The target was a bacterial killer protein, or possibly one domain of it, and the binder was an antibody Fv.

Target sequence: MSIRSFASKATETLFRTGRHKDFSGIAKVAVRKLDMLEAATVLQDLRSPPANHLEALKGDRAGQHSIRINDQFRICFIWGSSGPEQVEIVDYH

Starting heavy and light chains: VH: EVQLVQSGAEVKKPGASVKVSCKASGYIFKRLVIHWVRQAPGQGLEWIGGIEPGKGDSYYRRKFQGRVTMTADTSTSTVYMELSSLRSEDTAVYYCARPPDSPNDDYDYFAYWGQGTLVTVSS VL: DVQVTQSPSSLSASVGDRVTITCRSSQSSPLLDRSRILSWYLHKPGKAPQLLIYDASNRASGVPDRFSGSGSGTDFTLTISSLQPEDFATYYCLQHFLSIYTFGQGTKVEIK

Predicted structure:
Amino acid sequence: MSIRSFASKATETLFRTGRHKDFSGIAKVAVRKLDMLEAATVLQDLRSPPANHLEALKGDRAGQHSIRINDQFRICFIWGSSGPEQVEIVDYH
Amino acid sequence: EVQLVQSGAEVKKPGASVKVSCKASGYIFKRLVIHWVRQAPGQGLEWIGGIEPGKGDSYYRRKFQGRVTMTADTSTSTVYMELSSLRSEDTAVYYCARPPDSPNDDYDYFAYWGQGTLVTVSS
Amino acid sequence: DVQVTQSPSSLSASVGDRVTITCRSSQSSPLLDRSRILSWYLHKPGKAPQLLIYDASNRASGVPDRFSGSGSGTDFTLTISSLQPEDFATYYCLQHFLSIYTFGQGTKVEIK
């Protein structure tokens, strides 16, 4: 289902153009995972591959999920009824 | 150096099971998915499935769902693929493979391959 | 599942020939259209497959310049600019979509 909204302009720019200065080292992998969000029809599609480490978040991000880009970066999002919402690449370190 | 070393050839009868091992070295074993690919005589390459060793999570091509089980032993850095209810059509060389070393979790292609294990299913 | 078709299934060629192999997805998708998530492998009997090209166009380490890849979306091409004796083998493309890996049926390149 199509991504409905982004929580950061940097993430949206990366998704739409394939490039952003903030994400130059991860751009190729990050775009592929954003494309997975775009293509997924149910949340459980994102469990594959297992390296996504699909996780329901807690605390300040309760109600969100994440998939892993690497040890430092994740993609956080709300899985809405019409598609992913508030999509954002987040630095977890 | 990344190495994937597989167990030796197996001969099985129809209806039996086979368990092929793939011992990994030269990298952080728990992180990267190990995939299994086979080639039957006169046929092309066929992806079977993969497993992430640290969590034990696995995913299989639909055709093999219900007959294949992949497991990992992190203490020995070894993954296993077990195929049950063997048929003559399961005669093939079975390969384990994994994605490249990458600072990002790049899993789109297979950079390293085991030597292959011949499994023969015959009565 | 996405079907992946290689063309031709086999070909005969001489040393020095230019060889072109195509790989086509049965359907387009947004992921396939822009992600270029296709790789090419060389396979000889009795040996493990060898990665040649990743991300549609990048040569793997140690792969000679005569191998090149191109394409995006549903249509991809492997080109061998001047065929060498060691290049007689079977070639496979591989696509990845939502954790499903699909090989093409293979292209056997034989000595003419």
């Amino acid at each position: 289902m199509s991504i409905r909204s982004f929580a950061s302009k940097a993430t949206e720019t990366l998704f739409r153009t394939g490039r952003h200065k903030d994400f130059s080292g991860i751009a190729k992998v990050a775009v592929r995972k954003l494309d997975m969000l775009e293509a997924a029809t149910v949340l459980q599609d994102l469990r594959s591959p297992p390296a996504n480490h699909l996780e329901a978040l807690k605390g300040d991000r309760a109600g969100q999920h994440s998939i892993r880009i690497n040890d430092q970066f994740r993609i956080c999002f709300i899985w809405g009824s019409s598609g992913p919402e508030q999509v954002e690449i987040v630095d977890y370190h | 150096e990344v190495q994937l070393v597989q167990s030796g050839a197996e001969v099985k009868k129809p209806g039996a099971s086979v368990k092929v091992s793939c011992k990994a070295s030269g990298y952080i074993f728990k992180r990267l998915v190990i995939h299994w690919v086979r080639q039957a005589p006169g046929q092309g390459l066929e992806w079977i499935g993969g497993i992430e060793p640290g969590k034990g999570d696995s995913y299989y091509r639909r055709k093999f769902q219900g007959r294949v089980t992949m497991t990992a032993d992190t203490s020995t850095s070894t993954v296993y693929m077990e195929l049950s209810s063997l048929r003559s059509e399961d005669t093939a060389v079975y390969y384990c493979a994994r994605p490249p070393d990458s600072p990002n979790d790049d899993y789109d292609y297979f950079a390293y391959w085991g030597q292959g294990t011949l499994v023969t299913v015959s009565s | 599942d996405v079907q992946v078709t290689q063309s031709p299934s086999s070909l005969s060629a001489s040393v020095g020939d230019r060889v072109t192999i195509t790989c086509r997805s049965s359907q387009s998708s947004p992921l396939l259209d822009r992600s270029r998530i296709l790789s090419w492998y060389l396979h000889k009997p009795g040996k493990a497959p060898q990665l040649l090209i990743y991300d549609a166009s990048n040569r793997a380490s140690g792969v000679p310049d005569r191998f090149s890849g191109s394409g995006s979306g549903t249509d991809f091409t492997l080109t061998i600019s001047s065929l060498q004796p060691e290049d007689f083998a079977t070639y496979y493309c591989l696509q990845h979509f939502l954790s499903i890996y699909t090989f093409g049926q293979g292209t056997k390149v034989e000595i003419k």

The site included a helical face bearing Lys28, Val29, Arg32, Asp35, Met36 and Glu38, a patch around Pro49, Pro50 and His53, and the stretch from Arg68 to Asp71. Numbering is sequential along each chain and follows no antibody scheme. Binder residues are marked heavy or light, and all others are the target's. Nothing here was made or assayed; every structure and outcome is a computed prediction.

## Step 1: heavy N104Y + D105E

With heavy N104Y + D105E in the starting design, predicted binding went down. In CDR-H3, heavy Asn104 had hydrogen-bonded to Asn70 and the Gly25 backbone, while heavy Asp105 paired with Arg68 and made a backbone hydrogen bond to Ile69. The variant could not be placed reliably, perhaps because larger side chains disrupted this network.

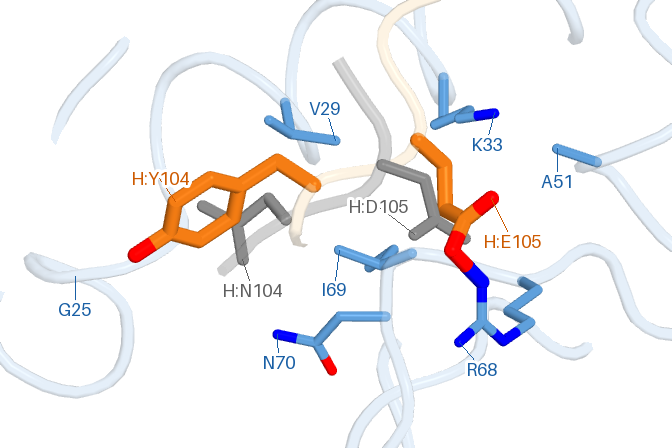
Heavy N104Y + D105E, old side chains gray and new orange, with target residues including Val29, Arg68 and Asn70 in blue. In every panel, a dashed line is a polar contact in that particular model; the description keeps to bonds found in a majority of the models.

## Step 2: heavy Y107W + light R34I

Heavy Y107W + light R34I against the target: predicted unfavorable. Heavy Tyr107 had no stable contact, but light Arg34 had formed a salt bridge with Asp35 and a hydrogen bond to the Phe15 backbone. Isoleucine can supply neither, a plausible cause, although no dependable pose emerged.

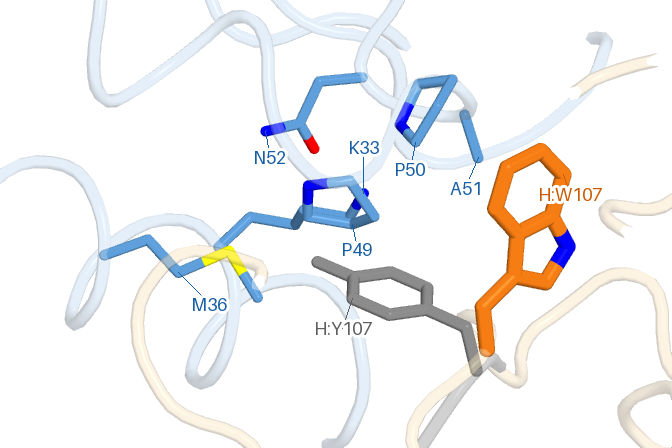
Heavy Y107W with target Lys33, Met36 and Pro50.

## Step 3: heavy R31L + light L31W

For predicted binding, heavy R31L + light L31W was about neutral. Heavy Arg31 had paired with Asp71 while lying near Arg68, so its removal may have cancelled both an attraction and a repulsion. Light Trp31 lost the leucine's packing against Asp35, which light Leu32 took up. Heavy Asp106 also lost its salt bridge to Arg32. Neither mutation was kept.

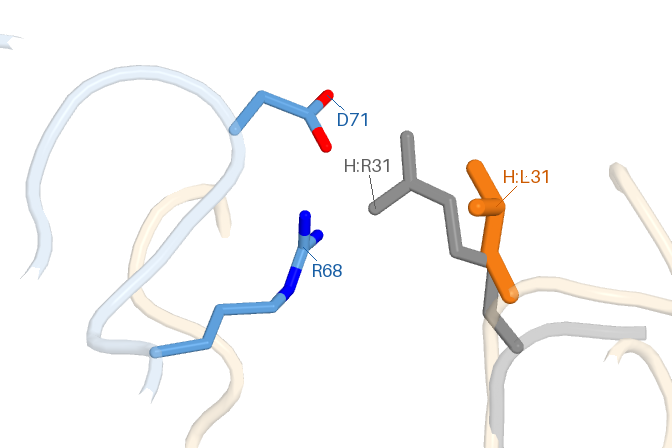
Heavy R31L with target Arg68 and Asp71.

## Step 4: light R34I + I37T

Making light R34I + I37T lowered predicted binding. In CDR-L1, light Arg34 had paired with Asp35 and light Ile37 had rested against Arg32. The new pose was uncertain, but a second setback involving light R34I suggested that the arginine mattered.

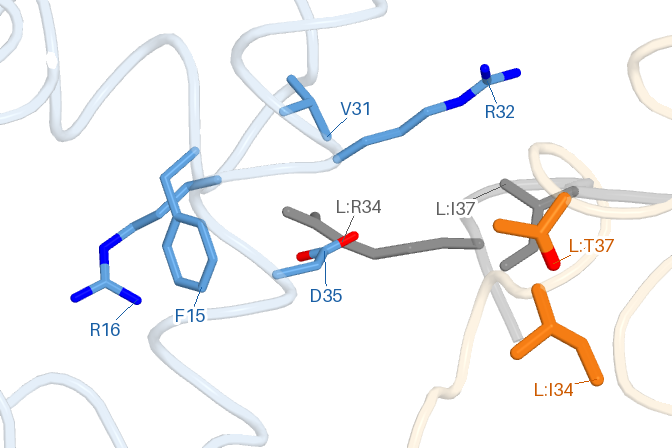
Light R34I + I37T laid onto the earlier pose, with target Phe15, Arg32 and Asp35.

## Step 5: heavy E52Y + light I37Y

Heavy E52Y + light I37Y had essentially no predicted effect. Heavy Tyr52 still touched Pro50 but lacked the glutamate's hydrogen bond to His53. Light Tyr37 stayed against Arg32 and added a hydrogen bond to Asp35, whose salt bridge passed from light Arg34 to light Arg36. Gains and losses apparently balanced, and the pair was dropped.

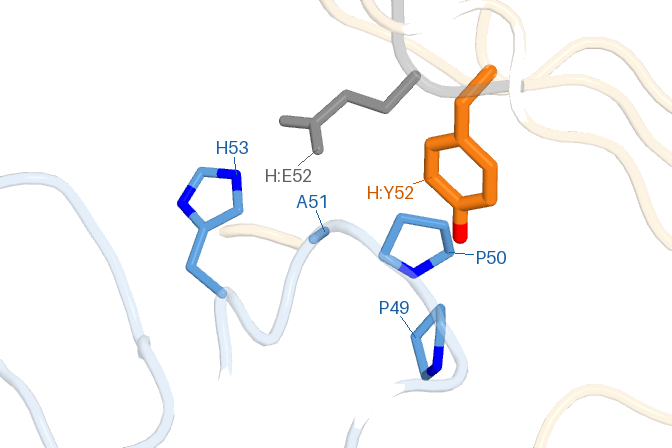
Heavy E52Y with target Pro50 and His53.

## Step 6: heavy D108S + light S35R

For modelled binding, heavy D108S + light S35R was detrimental. Heavy Asp108 had formed a salt bridge with Arg32, and light Ser35 a hydrogen bond with Asp35. The variant had no trustworthy pose, and either mutation could have been responsible.

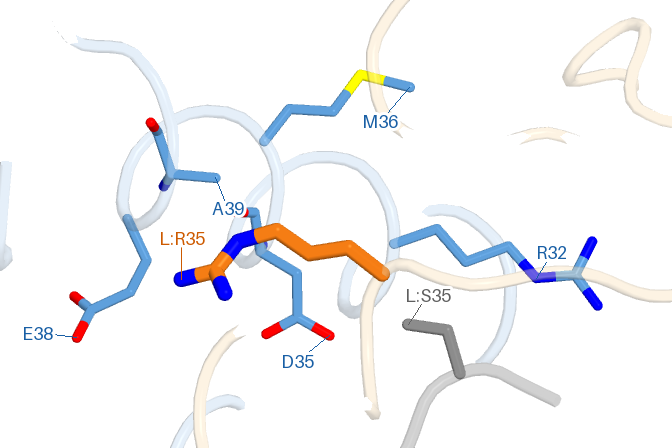
Light S35R laid onto the earlier pose, with target Arg32, Asp35 and Met36.

## Step 7: heavy Y107S + light S35K

With heavy Y107S + light S35K, predicted binding fell. Of the original pair, only light Ser35 had a consistent target contact, its bond to Asp35. A long, positive side chain may fit poorly so near Arg32, though the complex was too uncertain to show this.

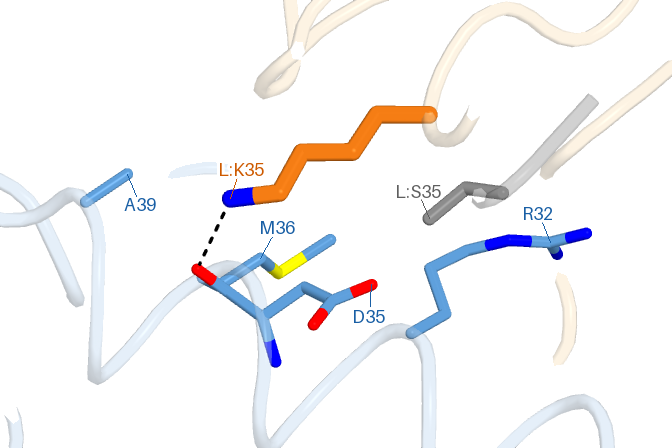
Light S35K with target Arg32, Asp35 and Met36.

## Step 8: heavy N104Y + light S35R

Heavy N104Y + light S35R against the target: computed to be unfavorable. Two compact hydrogen-bonding residues, facing Asn70 and Asp35 respectively, gave way to bulky ones. Crowding was a possible cause, but no reliable pose was found. The starting design remained the current lead.

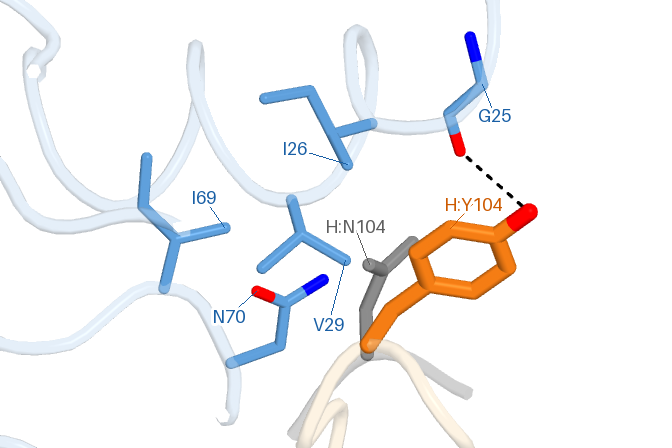
Heavy N104Y with target Gly25, Val29 and Asn70.

## Step 9: heavy V33I + light I37D

For predicted binding, heavy V33I + light I37D was strongly beneficial. Light Asp37 formed a salt bridge with Arg32, where isoleucine had offered only packing. Heavy Ile33 just grazed Pro49, Pro50 and Ala51, which valine had not steadily reached, and heavy Asp105 gained packing against Ile69. Charge pairing and longer reach may both have helped. This variant became the current lead.

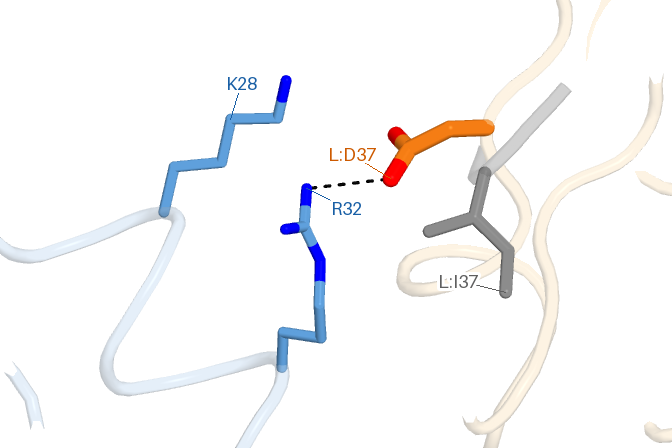
Light I37D with target Lys28 and Arg32.

## Step 10: heavy D108T

Adding heavy D108T raised predicted binding. Heavy Asp108 had been bridging to Lys28 and Arg32, whereas threonine simply lay against Arg32, so the contacts alone did not explain the gain. With light Asp37 now serving Arg32, another nearby carboxylate may have cost more in repulsion and desolvation than it returned. The mutation was carried forward.

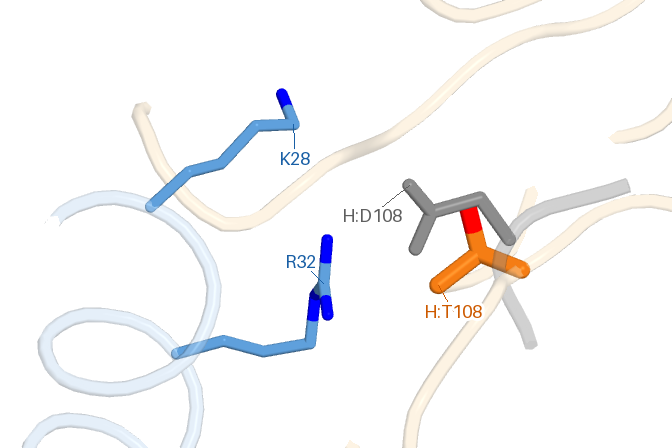
Heavy D108T with target Lys28 and Arg32.

## Step 11: light L32N

Light L32N was predicted to be highly unfavorable. Light Leu32 had leaned on Asp35 and Glu38, while asparagine held no lasting contact, and heavy Glu52 also lost its packing with His53. The leucine probably helped seat CDR-L1 on the helix, since even acidic residues offer carbon atoms to pack against.

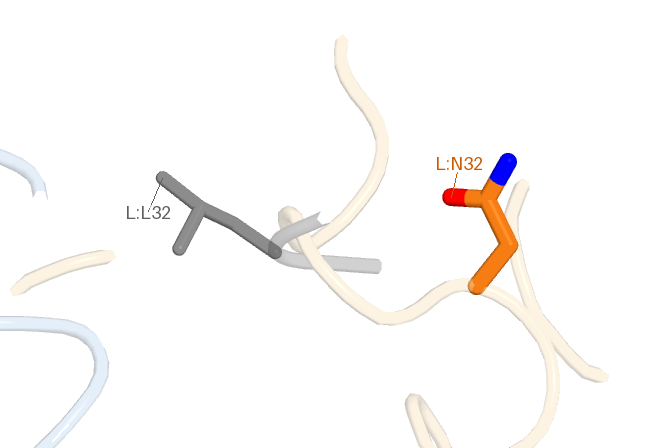
Light L32N, with the old binder laid onto the new pose and no target residue close enough to draw.

## Step 12: heavy E52L + light H96Y

For computed binding, heavy E52L + light H96Y was beneficial. Heavy Leu52 traded a hydrogen bond with His53 for nonpolar contact with Pro50. Light Tyr96 settled against Arg32, which histidine had only brushed, and light Asp37 gained packing there too. A closer fit at either patch could explain the result. Both mutations joined the current lead.

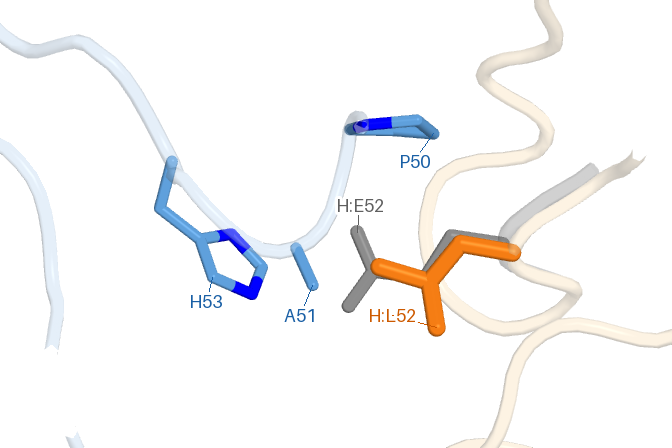
Heavy E52L with target Pro50, Ala51 and His53.

## Step 13: heavy N104D + light S99L

With heavy N104D + light S99L, predicted binding dropped sharply. Heavy Asp104 stayed against Val29 but lost the Asn70 hydrogen bond, and heavy Asp105 lost its hold on Ile69. Light Leu99 extended from Pro49 to Met36 and Ser48, while light Leu98 lost Met36. Aspartate lacks asparagine's side-chain hydrogen-bond donor, which may have loosened CDR-H3, though the new leucine could also have contributed.

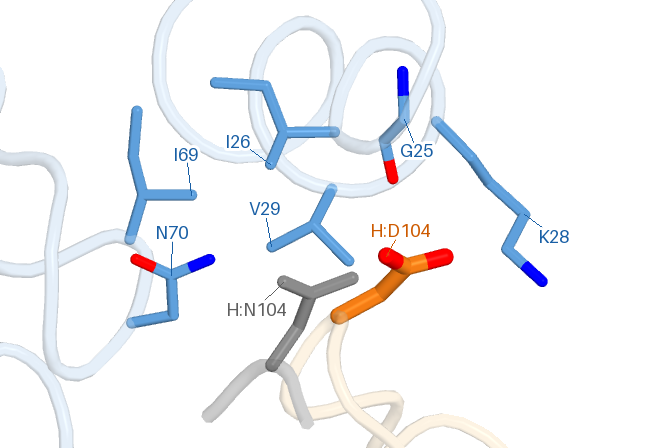
Heavy N104D with target Val29, Ile69 and Asn70.

## Step 14: heavy R31Q + light R34Y

Heavy R31Q + light R34Y against the target: strongly unfavorable in the prediction. Heavy Gln31 gave up the Asp71 salt bridge. Light Tyr34 merely touched Asp35, without the arginine's charge pairing or bond to Phe15. Since losing heavy Arg31 had been tolerated in step 3, the light mutation seemed the likelier cause.

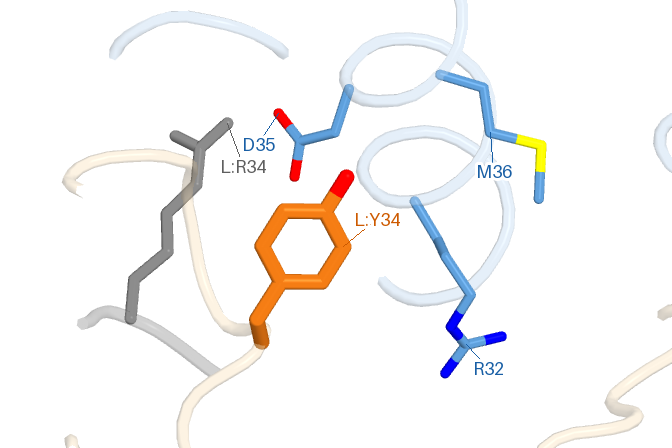
Light R34Y, with the old binder laid onto the new pose, and target Arg32, Asp35 and Met36.

## Step 15: heavy I33V + D106S

For predicted binding, heavy I33V + D106S was severely detrimental. Heavy Ile33 had rested on Pro50, and heavy Asp106 on Val29 and Lys33; neither shorter replacement kept a steady contact. The neighboring CDR-H3 hydrogen bonds to Ile69 and Asn70 also disappeared, suggesting a shifted loop, for which new contact between heavy Tyr107 and Arg32 did not compensate.

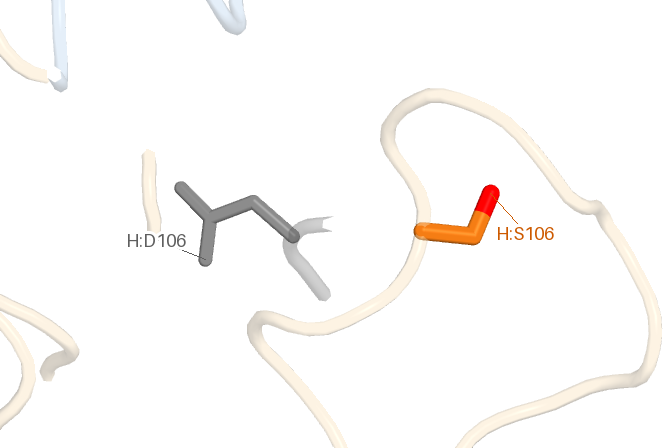
Heavy D106S, with the old binder laid onto the new pose and no target residue near enough to show.

## Step 16: light L31N

Making light L31N reduced predicted binding. Light Leu31 had covered Asp35 and Glu38. Asparagine kept touching Asp35 and added a hydrogen bond to it, but lost Glu38. That bond, competing with water, was probably worth less than the leucine's broader packing.

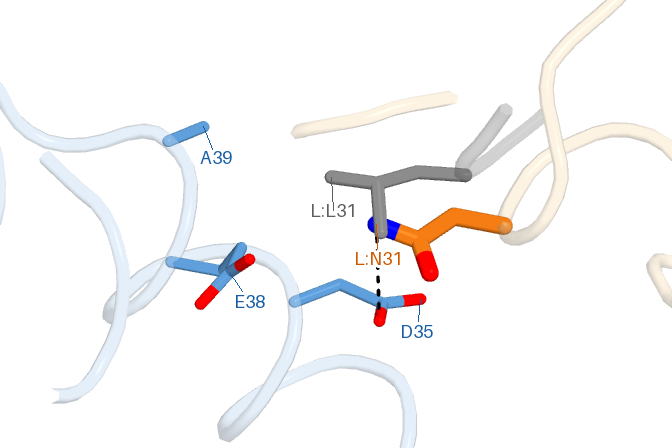
Light L31N with target Asp35, Glu38 and Ala39.

## The resulting design

The best design came from step 12 and carried heavy V33I + E52L + D108T with light I37D + H96Y. It was predicted to bind far better than the start, with a confidently modelled interface.

Final sequences: VH: EVQLVQSGAEVKKPGASVKVSCKASGYIFKRLIIHWVRQAPGQGLEWIGGILPGKGDSYYRRKFQGRVTMTADTSTSTVYMELSSLRSEDTAVYYCARPPDSPNDDYTYFAYWGQGTLVTVSS VL: DVQVTQSPSSLSASVGDRVTITCRSSQSSPLLDRSRDLSWYLHKPGKAPQLLIYDASNRASGVPDRFSGSGSGTDFTLTISSLQPEDFATYYCLQYFLSIYTFGQGTKVEIK

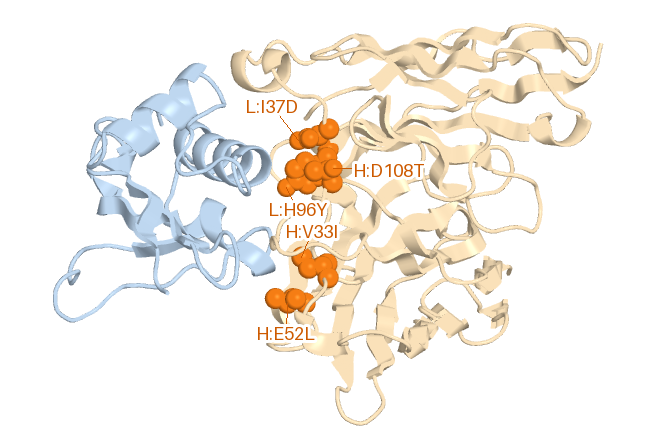
The whole final complex, target pale blue and binder pale orange, with side chains that differ from the start as orange spheres.

## What the target favored

On the helical face, the predictions favored surrounding Arg32 with an acidic light Asp37, an aromatic light Tyr96 and a neutral heavy Thr108. Light Arg34 supplied the opposite charge for Asp35, as light Asp55 did for Lys28, and light positions 31 and 32 preferred leucine to asparagine. At Pro50, the favored side chains were aliphatic: heavy Ile33 and Leu52. In CDR-H3, heavy Asn104, Asp105 and Asp106 provided compact polar groups that reached Val29, Lys33 and Arg68 through Asn70.

The predictions argued against replacing light Arg34, putting long positive side chains at light 35, or altering heavy 104 through 106. Only heavy D108T and light L31N and L32N were tried alone, so the other preferences were inferred from paired mutations and modelled contacts.